Biochemist: The target is the HicB protein from Chroococcales: MMKYKGYEAKIEYDEEDRLFFGRVINIKDVIVFDGLSVDELEQAFHEVIDEYLSDCQTLNKTPEKPISQLSSLMSGE

The starting antibody Fv, numbered sequentially along each chain, is: VH: QVQLVQSGAEVKKPGSSVKVSCKASGYTPRFYQIHWVRQAPGQGLEWMGIILMYSGHAYYNQRFKGRVTITADESTSTAYMELSSLRSEDTAVYYCARNSIFTTALAYWGQGTLVTVSS VL: DIVMTQTPLSLSVTPGQPASISCRSSQSLLDDNGTNLLHWYLQKPGQSPQLLIYKASDRASGVPDRFSGSGSGTDFTLKISRVEAEDVGVYYCMQTFKLPHTFGQGTKLEIK

Co-folded model of the target and the binder:
């Protein structure tokens, strides 16, 4: 699982197309990316998050933030 | 400001192929997708496939797989849809559409390309 | 394939009155992130479709607030609080939860 600027992505490998596919998790906005290698995938992840934040600013939209402070403490209550 | 401009109308004979282009201009991030949707006269919308412009990887509606090929030229921000073995029922307006980066919803649509298949 | 069923298929409305269009999917459209991957489009006569509502309830840029979307899972509704003449056209719901993506049959809205 990749992490960048507080965002996390779930990674899947497509054996047929030999392609890594990533999706940002724990947010409702849909952010996806892919790459032919782990290095390309990680660079794509960083770039797509940077584009997301830039686009939110341009469009006057508050970027969604995946909050992990809802951890075991909150689920125990 | 985002525009999708498609190639012009075409008249084709059964058994031939057609290739429609879709050029994106204006705000064009690297991580966008182009979808192809067709509409036969008087009918609803039918999704044909999608291409991820950054990678060039395409996904197809199985109804068209084997006859449709979707490709991309990232350097010119242009996607292409080629439909082979044309039949009269392929007469339709063919749209390209682009998602917004926040969603898979089709936020931007091309003007449509009428393809007429007649003998 | 996920089947999208719209009701009604045709709707005739007096200007200023409300309208409601239902869209039902054969499977839940709620993804693992809690997002409903259901979108609404309007195709005005002679035009390309245009996005109205995305993720079930979010209005697209420039869409008047008389348009609203609601619902989750398998049942979704598009409402127009006060229909205007410019609202004439065919309304489509679309799911992007699974490939192939699919549209409802369309709901034609006309003015009485």
């Amino acid at each position: 699982m990749m992490k960048y600027k507080g965002y996390e992505a779930k990674i899947e490998y497509d054996e047929e197309d030999r392609l890594f596919f990533g999706r940002v998790i724990n947010i409702k906005d849909v952010i996806v990316f892919d790459g032919l290698s782990v290095d390309e995938l990680e660079q794509a992840f960083h770039e797509v998050i940077d584009e997301y934040l830039s686009d939110c600013q341009t469009l006057n939209k508050t970027p969604e933030k995946p909050i992990s402070q809802l951890s075991s403490l909150m689920s125990g209550e | 400001q985002v525009q999708l401009v498609q190639s012009g109308a075409e008249v084709k004979k059964p058994g031939s192929s057609v290739k429609v282009s879709c050029k994106a201009s204006g705000y064009t991030p690297r991580f966008y997708q182009i979808h192809w949707v067709r509409q036969a006269p008087g009918q609803g919308l039918e999704w044909m496939g999608i291409i991820l412009m950054y990678s060039g990887h395409a996904y197809y509606n199985q109804r068209f797989k084997g006859r449709v090929t979707i490709t991309a030229d990232e350097s010119t921000s242009t996607a292409y849809m080629e439909l082979s073995s044309l039949r009269s029922e392929d007469t339709a307006v063919y749209y390209c559409a682009r998602n917004s980066i926040f969603t898979t919803a089709l936020a931007y649509w091309g003007q449509g390309t009428l393809v007429t298949v007649s003998s | 394939d996920i089947v999208m069923t719209q009701t009604p298929l045709s709707l005739s409305v007096t200007p200023g009155q409300p309208a409601s269009i239902s869209c039902r999917s054969s499977q839940s459209l709620l993804d693992d992130n809690g997002t409903n991957l259901l979108h609404w489009y309007l195709q005005k006569p002679g035009q390309s479709p245009q996005l109205l509502i995305y993720k079930a309830s979010d209005r697209a840029s420039g869409v008047p607030d008389r348009f609203s979307g609601s619902g989750s899972g398998t049942d979704f509704t598009l409402k127009i609080s006060r229909v205007e003449a410019e609202d004439v056209g065919v309304y489509y719901c679309m799911q992007t939860f699974k490939l192939p993506h699919t549209f409802g049959q369309g709901t034609k809205l006309e003015i009485k």

All structures and binding outcomes here are computed, not measured.

For the first trial, summarise what VH T103Q/T104I does to binding.

Structural biologist: Predicted binding is unaltered, so the start remains the running best. In CDR-H3, VH Q103 only grazes target V30, as threonine does. The more hydrophobic VH I104 rests against that valine, with no evident benefit.

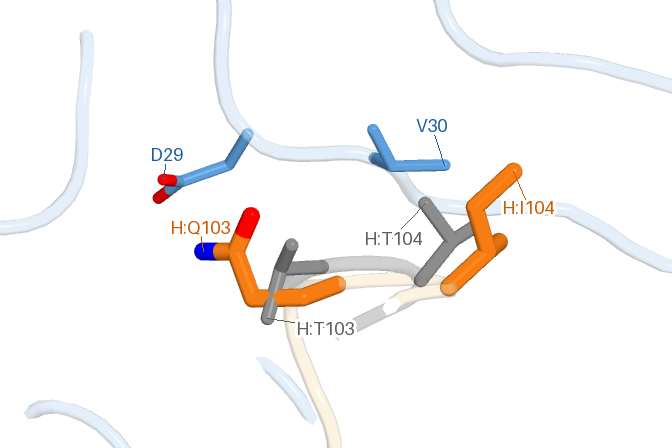
VH T103Q/T104I near target D29 and V30, with old side chains gray, new ones orange and target residues blue. In every panel, a dashed line is a polar contact in that particular model; a bond that most other predictions lack is treated as absent in the text.

Biochemist: Is VH Y27F likely to strengthen binding?

Structural biologist: No, it is predicted to weaken it. VH Y27 in CDR-H1 hydrogen-bonds to target D55. Phenylalanine lacks the hydroxyl, which may explain the drop, although its own placement is uncertain.

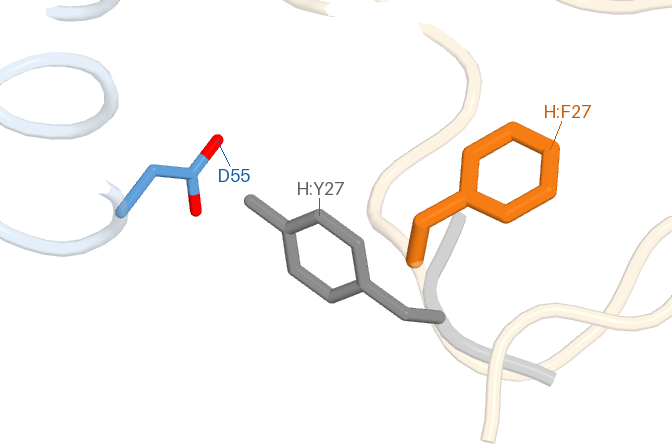
VH Y27F beside target D55.

Biochemist: I'm deciding whether to order VH I101V/T103G. Does it bind better or worse than the running best?

Structural biologist: Neither, it is predicted to be about the same. Shortening VH I101 trades a glancing contact with target D55 for one with L59, and VH position 103 still just brushes target V30. These marginal contacts seem to offer little to lose.

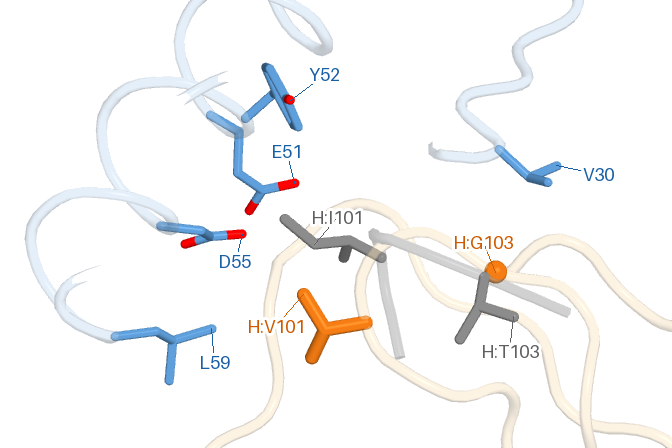
VH I101V/T103G with target V30, E51, Y52, D55 and L59.

Biochemist: Pick the word for binding by VH L52F/T103N: stronger or weaker?

Structural biologist: Stronger, in the prediction, and this becomes the running best. VH L52 in CDR-H2 hardly reaches target D34, whereas phenylalanine lies against F21, F33 and D34, a plausible match of aromatic ring to aromatic patch. VH N103 settles against target V30 and forms a backbone-to-backbone hydrogen bond with it. Either substitution, or both, could supply the gain.

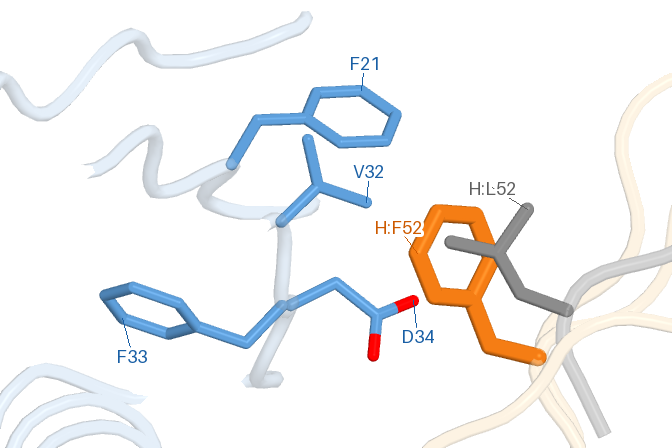
VH L52F with target F21, V32, F33 and D34.

Biochemist: Does VH F102L/N103S improve binding?

Structural biologist: No, modelled binding gets worse. VH F102 sits among target Y52, D55, C56, L59 and K61. The smaller leucine keeps the backbone bond to target V30 and touches D29, but loses the helix residues D55, C56 and L59. VH S103 gives up its own bond to target V30, and VH P29 leaves target E51, so the cause may be shared.

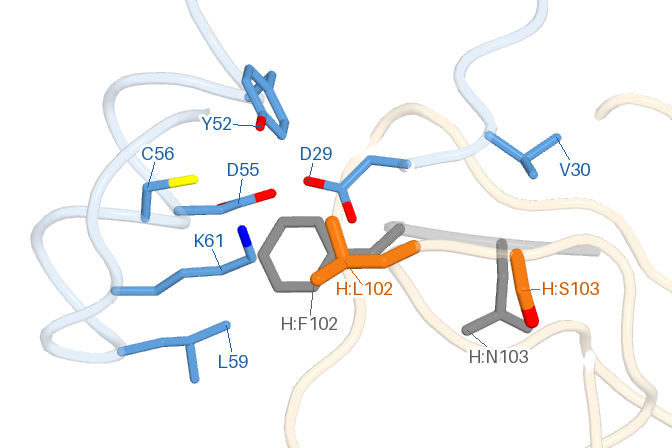
VH F102L/N103S with target V30, Y52, D55, C56 and L59.

Biochemist: What is the binding consequence of VH N103G/VL N33D?

Structural biologist: Reduced binding is predicted. VL N33 in CDR-L1 hydrogen-bonds to the backbone of target V24, N26 and I27. Aspartate gains a salt bridge to target R23 but keeps only the N26 bond, perhaps because its side chain cannot donate hydrogen bonds. VH G103 retains the backbone bond to target V30 without the packing. VH F52 also loses target F33, and VH Y59 its bond to target D34.

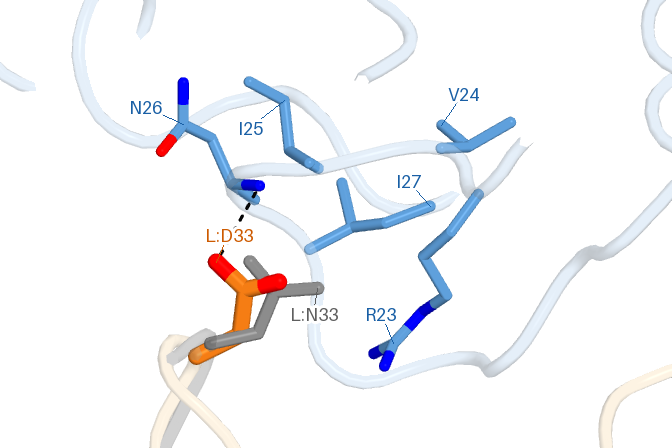
VL N33D with target R23, V24, I25, N26 and I27.

Biochemist: Is VL T35I likely to strengthen binding?

Structural biologist: No, it is expected to be neutral. VL T35 hydrogen-bonds to the backbone of target K28, while isoleucine simply leans on that residue. VH F102 also picks up target D29, so new packing may offset the lost bond.

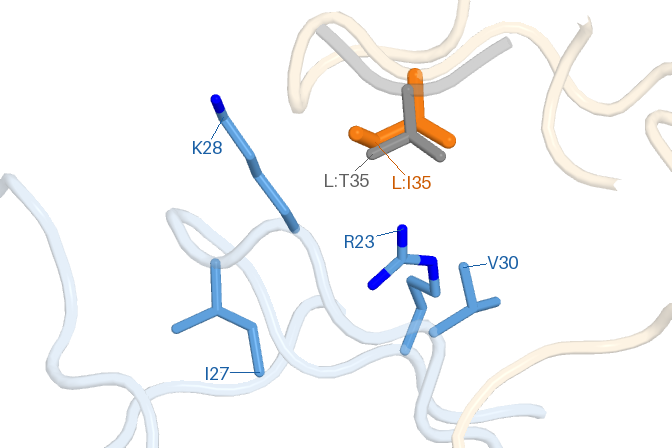
VL T35I with target R23, I27, K28 and V30.

Biochemist: If I order VH H57R/VL N33D, should I expect better or worse binding than the running best?

Structural biologist: Worse; predicted binding drops. VH H57 touches target L19 and L36 and hydrogen-bonds to D34. Arginine forms salt bridges with target D34 and E40 but leaves L19. VL D33 again pairs with target R23 at the expense of the V24 and I27 backbone bonds. The added charge pairs apparently fail to compensate, though neither substitution is tested alone.

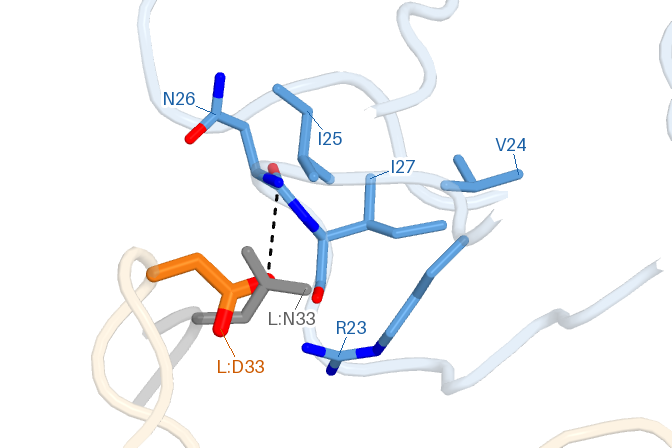
VL N33D beside the target stretch from R23 to I27.

Biochemist: Stronger or weaker for VH Q33F?

Structural biologist: Neither; computed binding is about equal. VH Q33 in CDR-H1 skims target V32, and phenylalanine makes fuller contact. Other contacts appear, including VH I101 with target L59, and it is unclear why they bring no gain. The running best is still VH L52F/T103N.

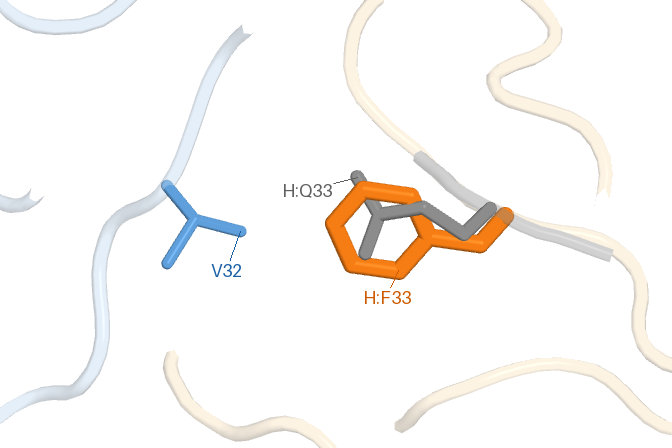
VH Q33F beside target V32.

Biochemist: Does VH S55H/VL T35Y improve binding?

Structural biologist: No, it is predicted to make binding worse. VH S55 hydrogen-bonds to target D34, and histidine keeps that link while adding packing and a bond to its backbone. VL Y35 replaces the bond to target K28 with packing, much as the neutral isoleucine does. Both new residues are bulkier, but the contacts don't explain the decline.

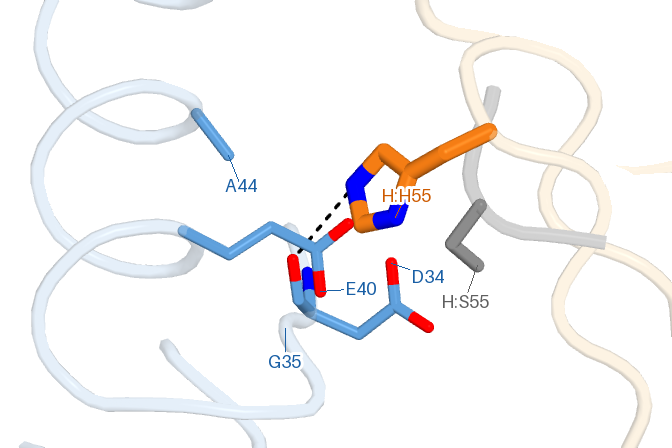
VH S55H with target D34, G35, E40 and A44.

Biochemist: Summarise the effect of VH Y59M.

Structural biologist: Modelled binding is reduced. In the running best, VH Y59 of CDR-H2 covers target D17, L19 and F21 and hydrogen-bonds to D34. Methionine retains only target L19, suggesting that a flexible hydrophobic chain cannot stand in for the ring and its hydroxyl.

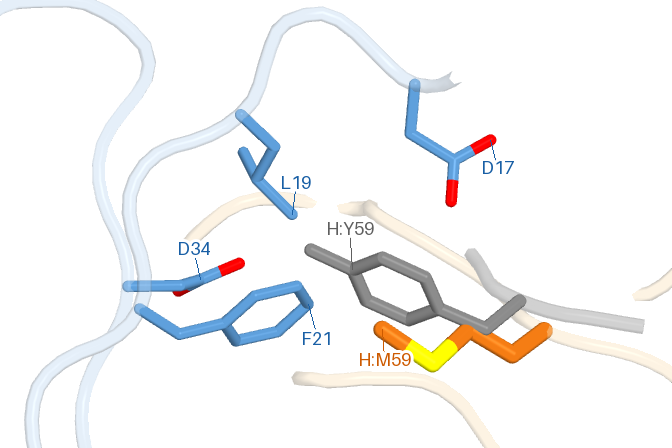
VH Y59M with target D17, L19, F21 and D34.

Biochemist: Is VH Y59N/I101H likely to strengthen binding?

Structural biologist: No, the prediction is that it weakens it. The short VH N59 has no lasting contact with the target, while VH H101 touches target D55 as isoleucine does. VH H57 gains target D17, but VH F31 loses contacts with target V48 and E51, and VH F52 with target F33. Removing the tyrosine plausibly contributes, given the methionine result.

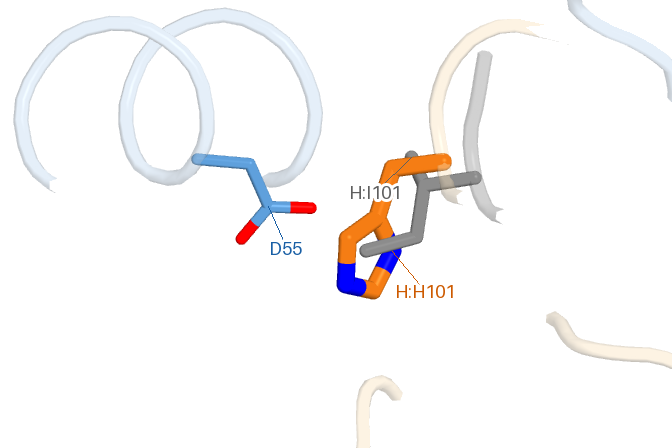
VH I101H beside target D55.

Biochemist: I'm considering ordering VH Y59W. Better or worse than the running best?

Structural biologist: Worse; computed binding falls. Tryptophan hydrogen-bonds to target D17 but reproduces neither tyrosine's packing nor its bond to target D34, and VH F52 loses target F33. An aromatic ring alone seems insufficient here, with tyrosine's size and hydroxyl probably suiting the site better.

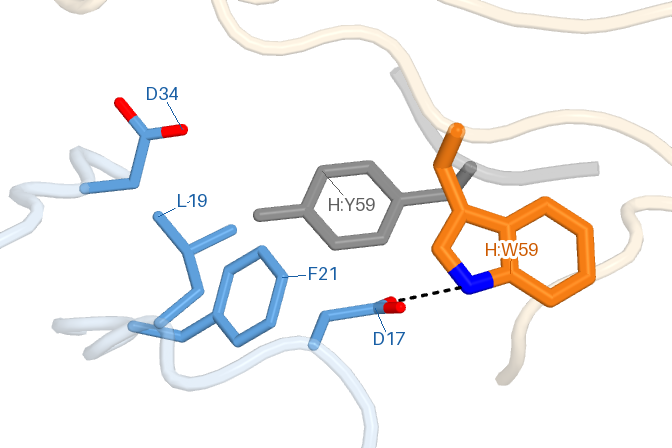
VH Y59W with target D17, L19, F21 and D34.

Biochemist: Which word fits VH P29G, stronger or weaker?

Structural biologist: Stronger, as modelled, and it joins the running best. VH P29 in CDR-H1 rests on target E51, which glycine scarcely touches. However, VH Y27 gains a hydrogen bond to that glutamate, and VH F102 contacts target D29. Replacing the rigid proline may let the loop position its tyrosine more favorably.

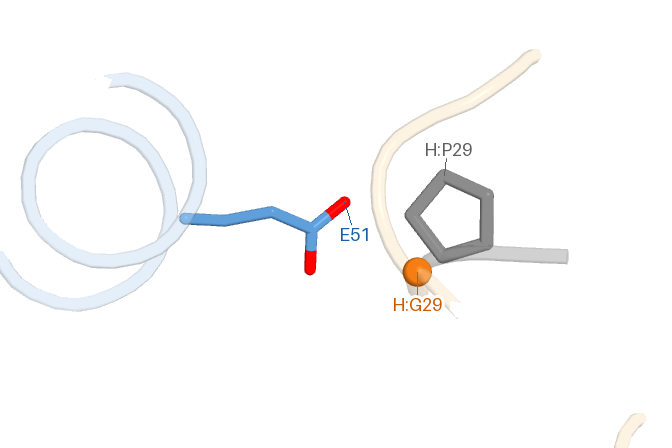
VH P29G beside target E51.

Biochemist: Does VH T104L improve binding?

Structural biologist: No, it is predicted to be roughly neutral, so threonine stays. VH T104 lies against target V32, whereas leucine shifts to V30, a contact that VL L37 loses. Gains elsewhere include a salt bridge from VL K55 to target D29, but the exchanges appear to balance out.

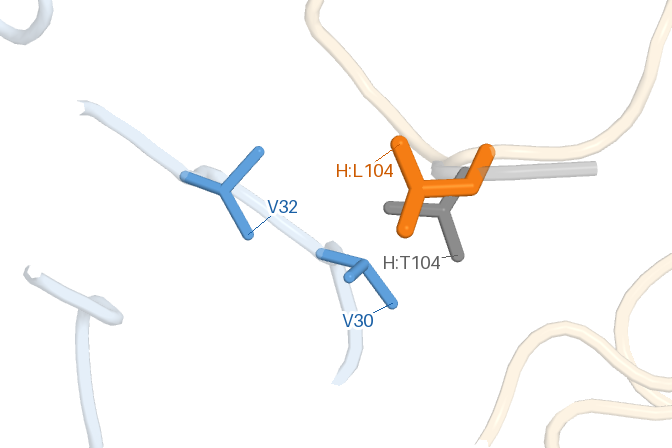
VH T104L with target V30 and V32.

Biochemist: Sum up the binding consequence of VH S100T.

Structural biologist: Enhanced binding is predicted, and the substitution is carried forward. Neither serine nor threonine at this CDR-H3 position makes a consistent target contact. Elsewhere, VH Y54 switches its hydrogen bonding from target D34 to E47, which it also lies against, and VH F102 loses target D55. The branched threonine might alter the loop's shape, but the contacts don't establish a cause.

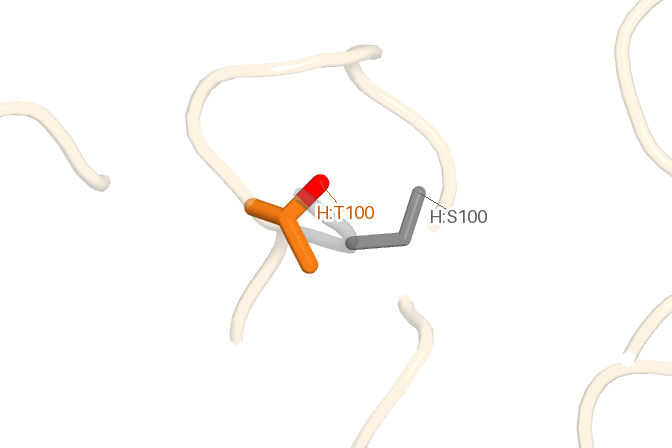
VH S100T, with no target residue near enough to be drawn.

Biochemist: Is VH I101F/F102L likely to strengthen binding?

Structural biologist: No, it is predicted to weaken it greatly. VH I101 now nestles against target V48, E51 and Y52, while phenylalanine moves along the helix to Y52, D55 and L59. VH L102 loses target C56 and L59. The bonds from VH Y54 to target E47 and VH N103 to target V30 also disappear. A ring one position earlier seems a poor replacement, although the two substitutions' effects can't be separated.

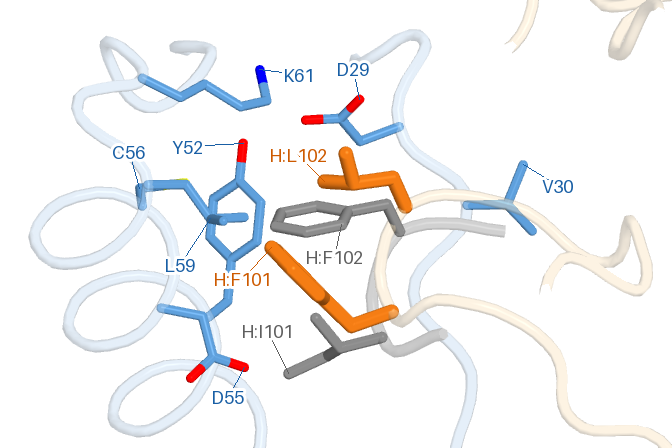
VH I101F/F102L with target Y52, D55, C56, L59 and K61.

Biochemist: Before I order VH F31W/I101T, does it bind better or worse than the running best?

Structural biologist: Worse; expected binding drops. VH F31 spans target A44, E47, V48 and E51. Tryptophan reaches target F33 and bonds to the V32 backbone, but leaves E47. VH T101 gains a hydrogen bond to target D55 while giving up V48 and Y52, and VH F102 loses target C56. The lost hydrophobic packing may outweigh the new polar contacts.

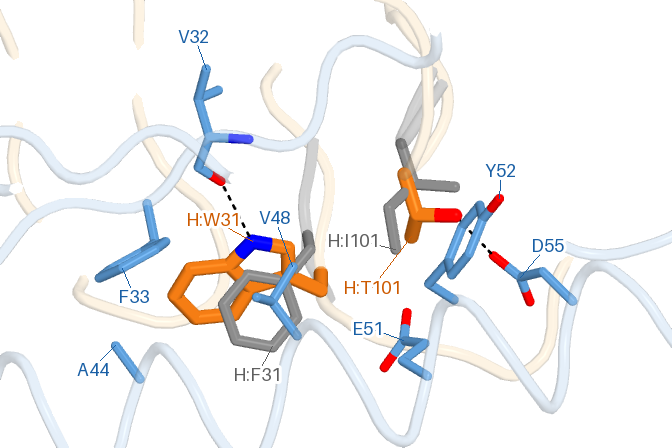
VH F31W/I101T with target V32, F33, V48, E51, Y52 and D55.

Biochemist: Which design ranks highest overall?

Structural biologist: The one carrying VH P29G/L52F/S100T/T103N, with VL unchanged. It is predicted to bind far better than the start, and its interface is modelled with confidence: VH: QVQLVQSGAEVKKPGSSVKVSCKASGYTGRFYQIHWVRQAPGQGLEWMGIIFMYSGHAYYNQRFKGRVTITADESTSTAYMELSSLRSEDTAVYYCARNTIFNTALAYWGQGTLVTVSS VL: DIVMTQTPLSLSVTPGQPASISCRSSQSLLDDNGTNLLHWYLQKPGQSPQLLIYKASDRASGVPDRFSGSGSGTDFTLKISRVEAEDVGVYYCMQTFKLPHTFGQGTKLEIK

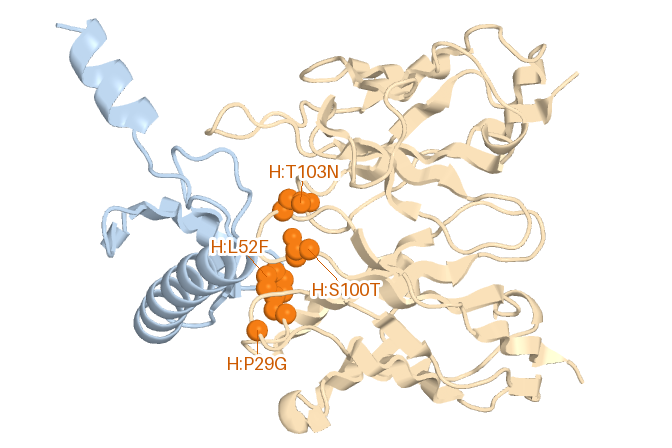
The whole final complex, with the target pale blue, the binder pale orange and side chains that differ from the start as orange spheres.

Biochemist: So what does this target want from a binder?

Structural biologist: Along the target's helix, the predictions favor hydrophobic packing from VH F31, I101 and F102, edged by polar contacts: VH Y27 bonds to target E51 and D55, and VH R30 and Y54 engage target E47. Glycine at VH 29 and threonine at VH 100 seem to help indirectly.

On the target's strands, they favor the aromatic VH F52 and Y59 around target F21, with VH S55, H57 and Y59 hydrogen-bonding to target D34. The target's backbone matters too: VH F102 and N103 pair with it at V30, and the neutral amide VL N33 at V24 and N26, near the salt bridge from VL D31 to target R23.

The predictions argue against replacing VH Y27 or Y59. They also disfavor variants containing VH F102L or VL N33D, although each appears only alongside another substitution. Extra hydrophobic bulk at VH 33 or 104 brings no predicted gain, and new salt bridges or hydrogen bonds appear a poor trade when they cost established packing or backbone contacts.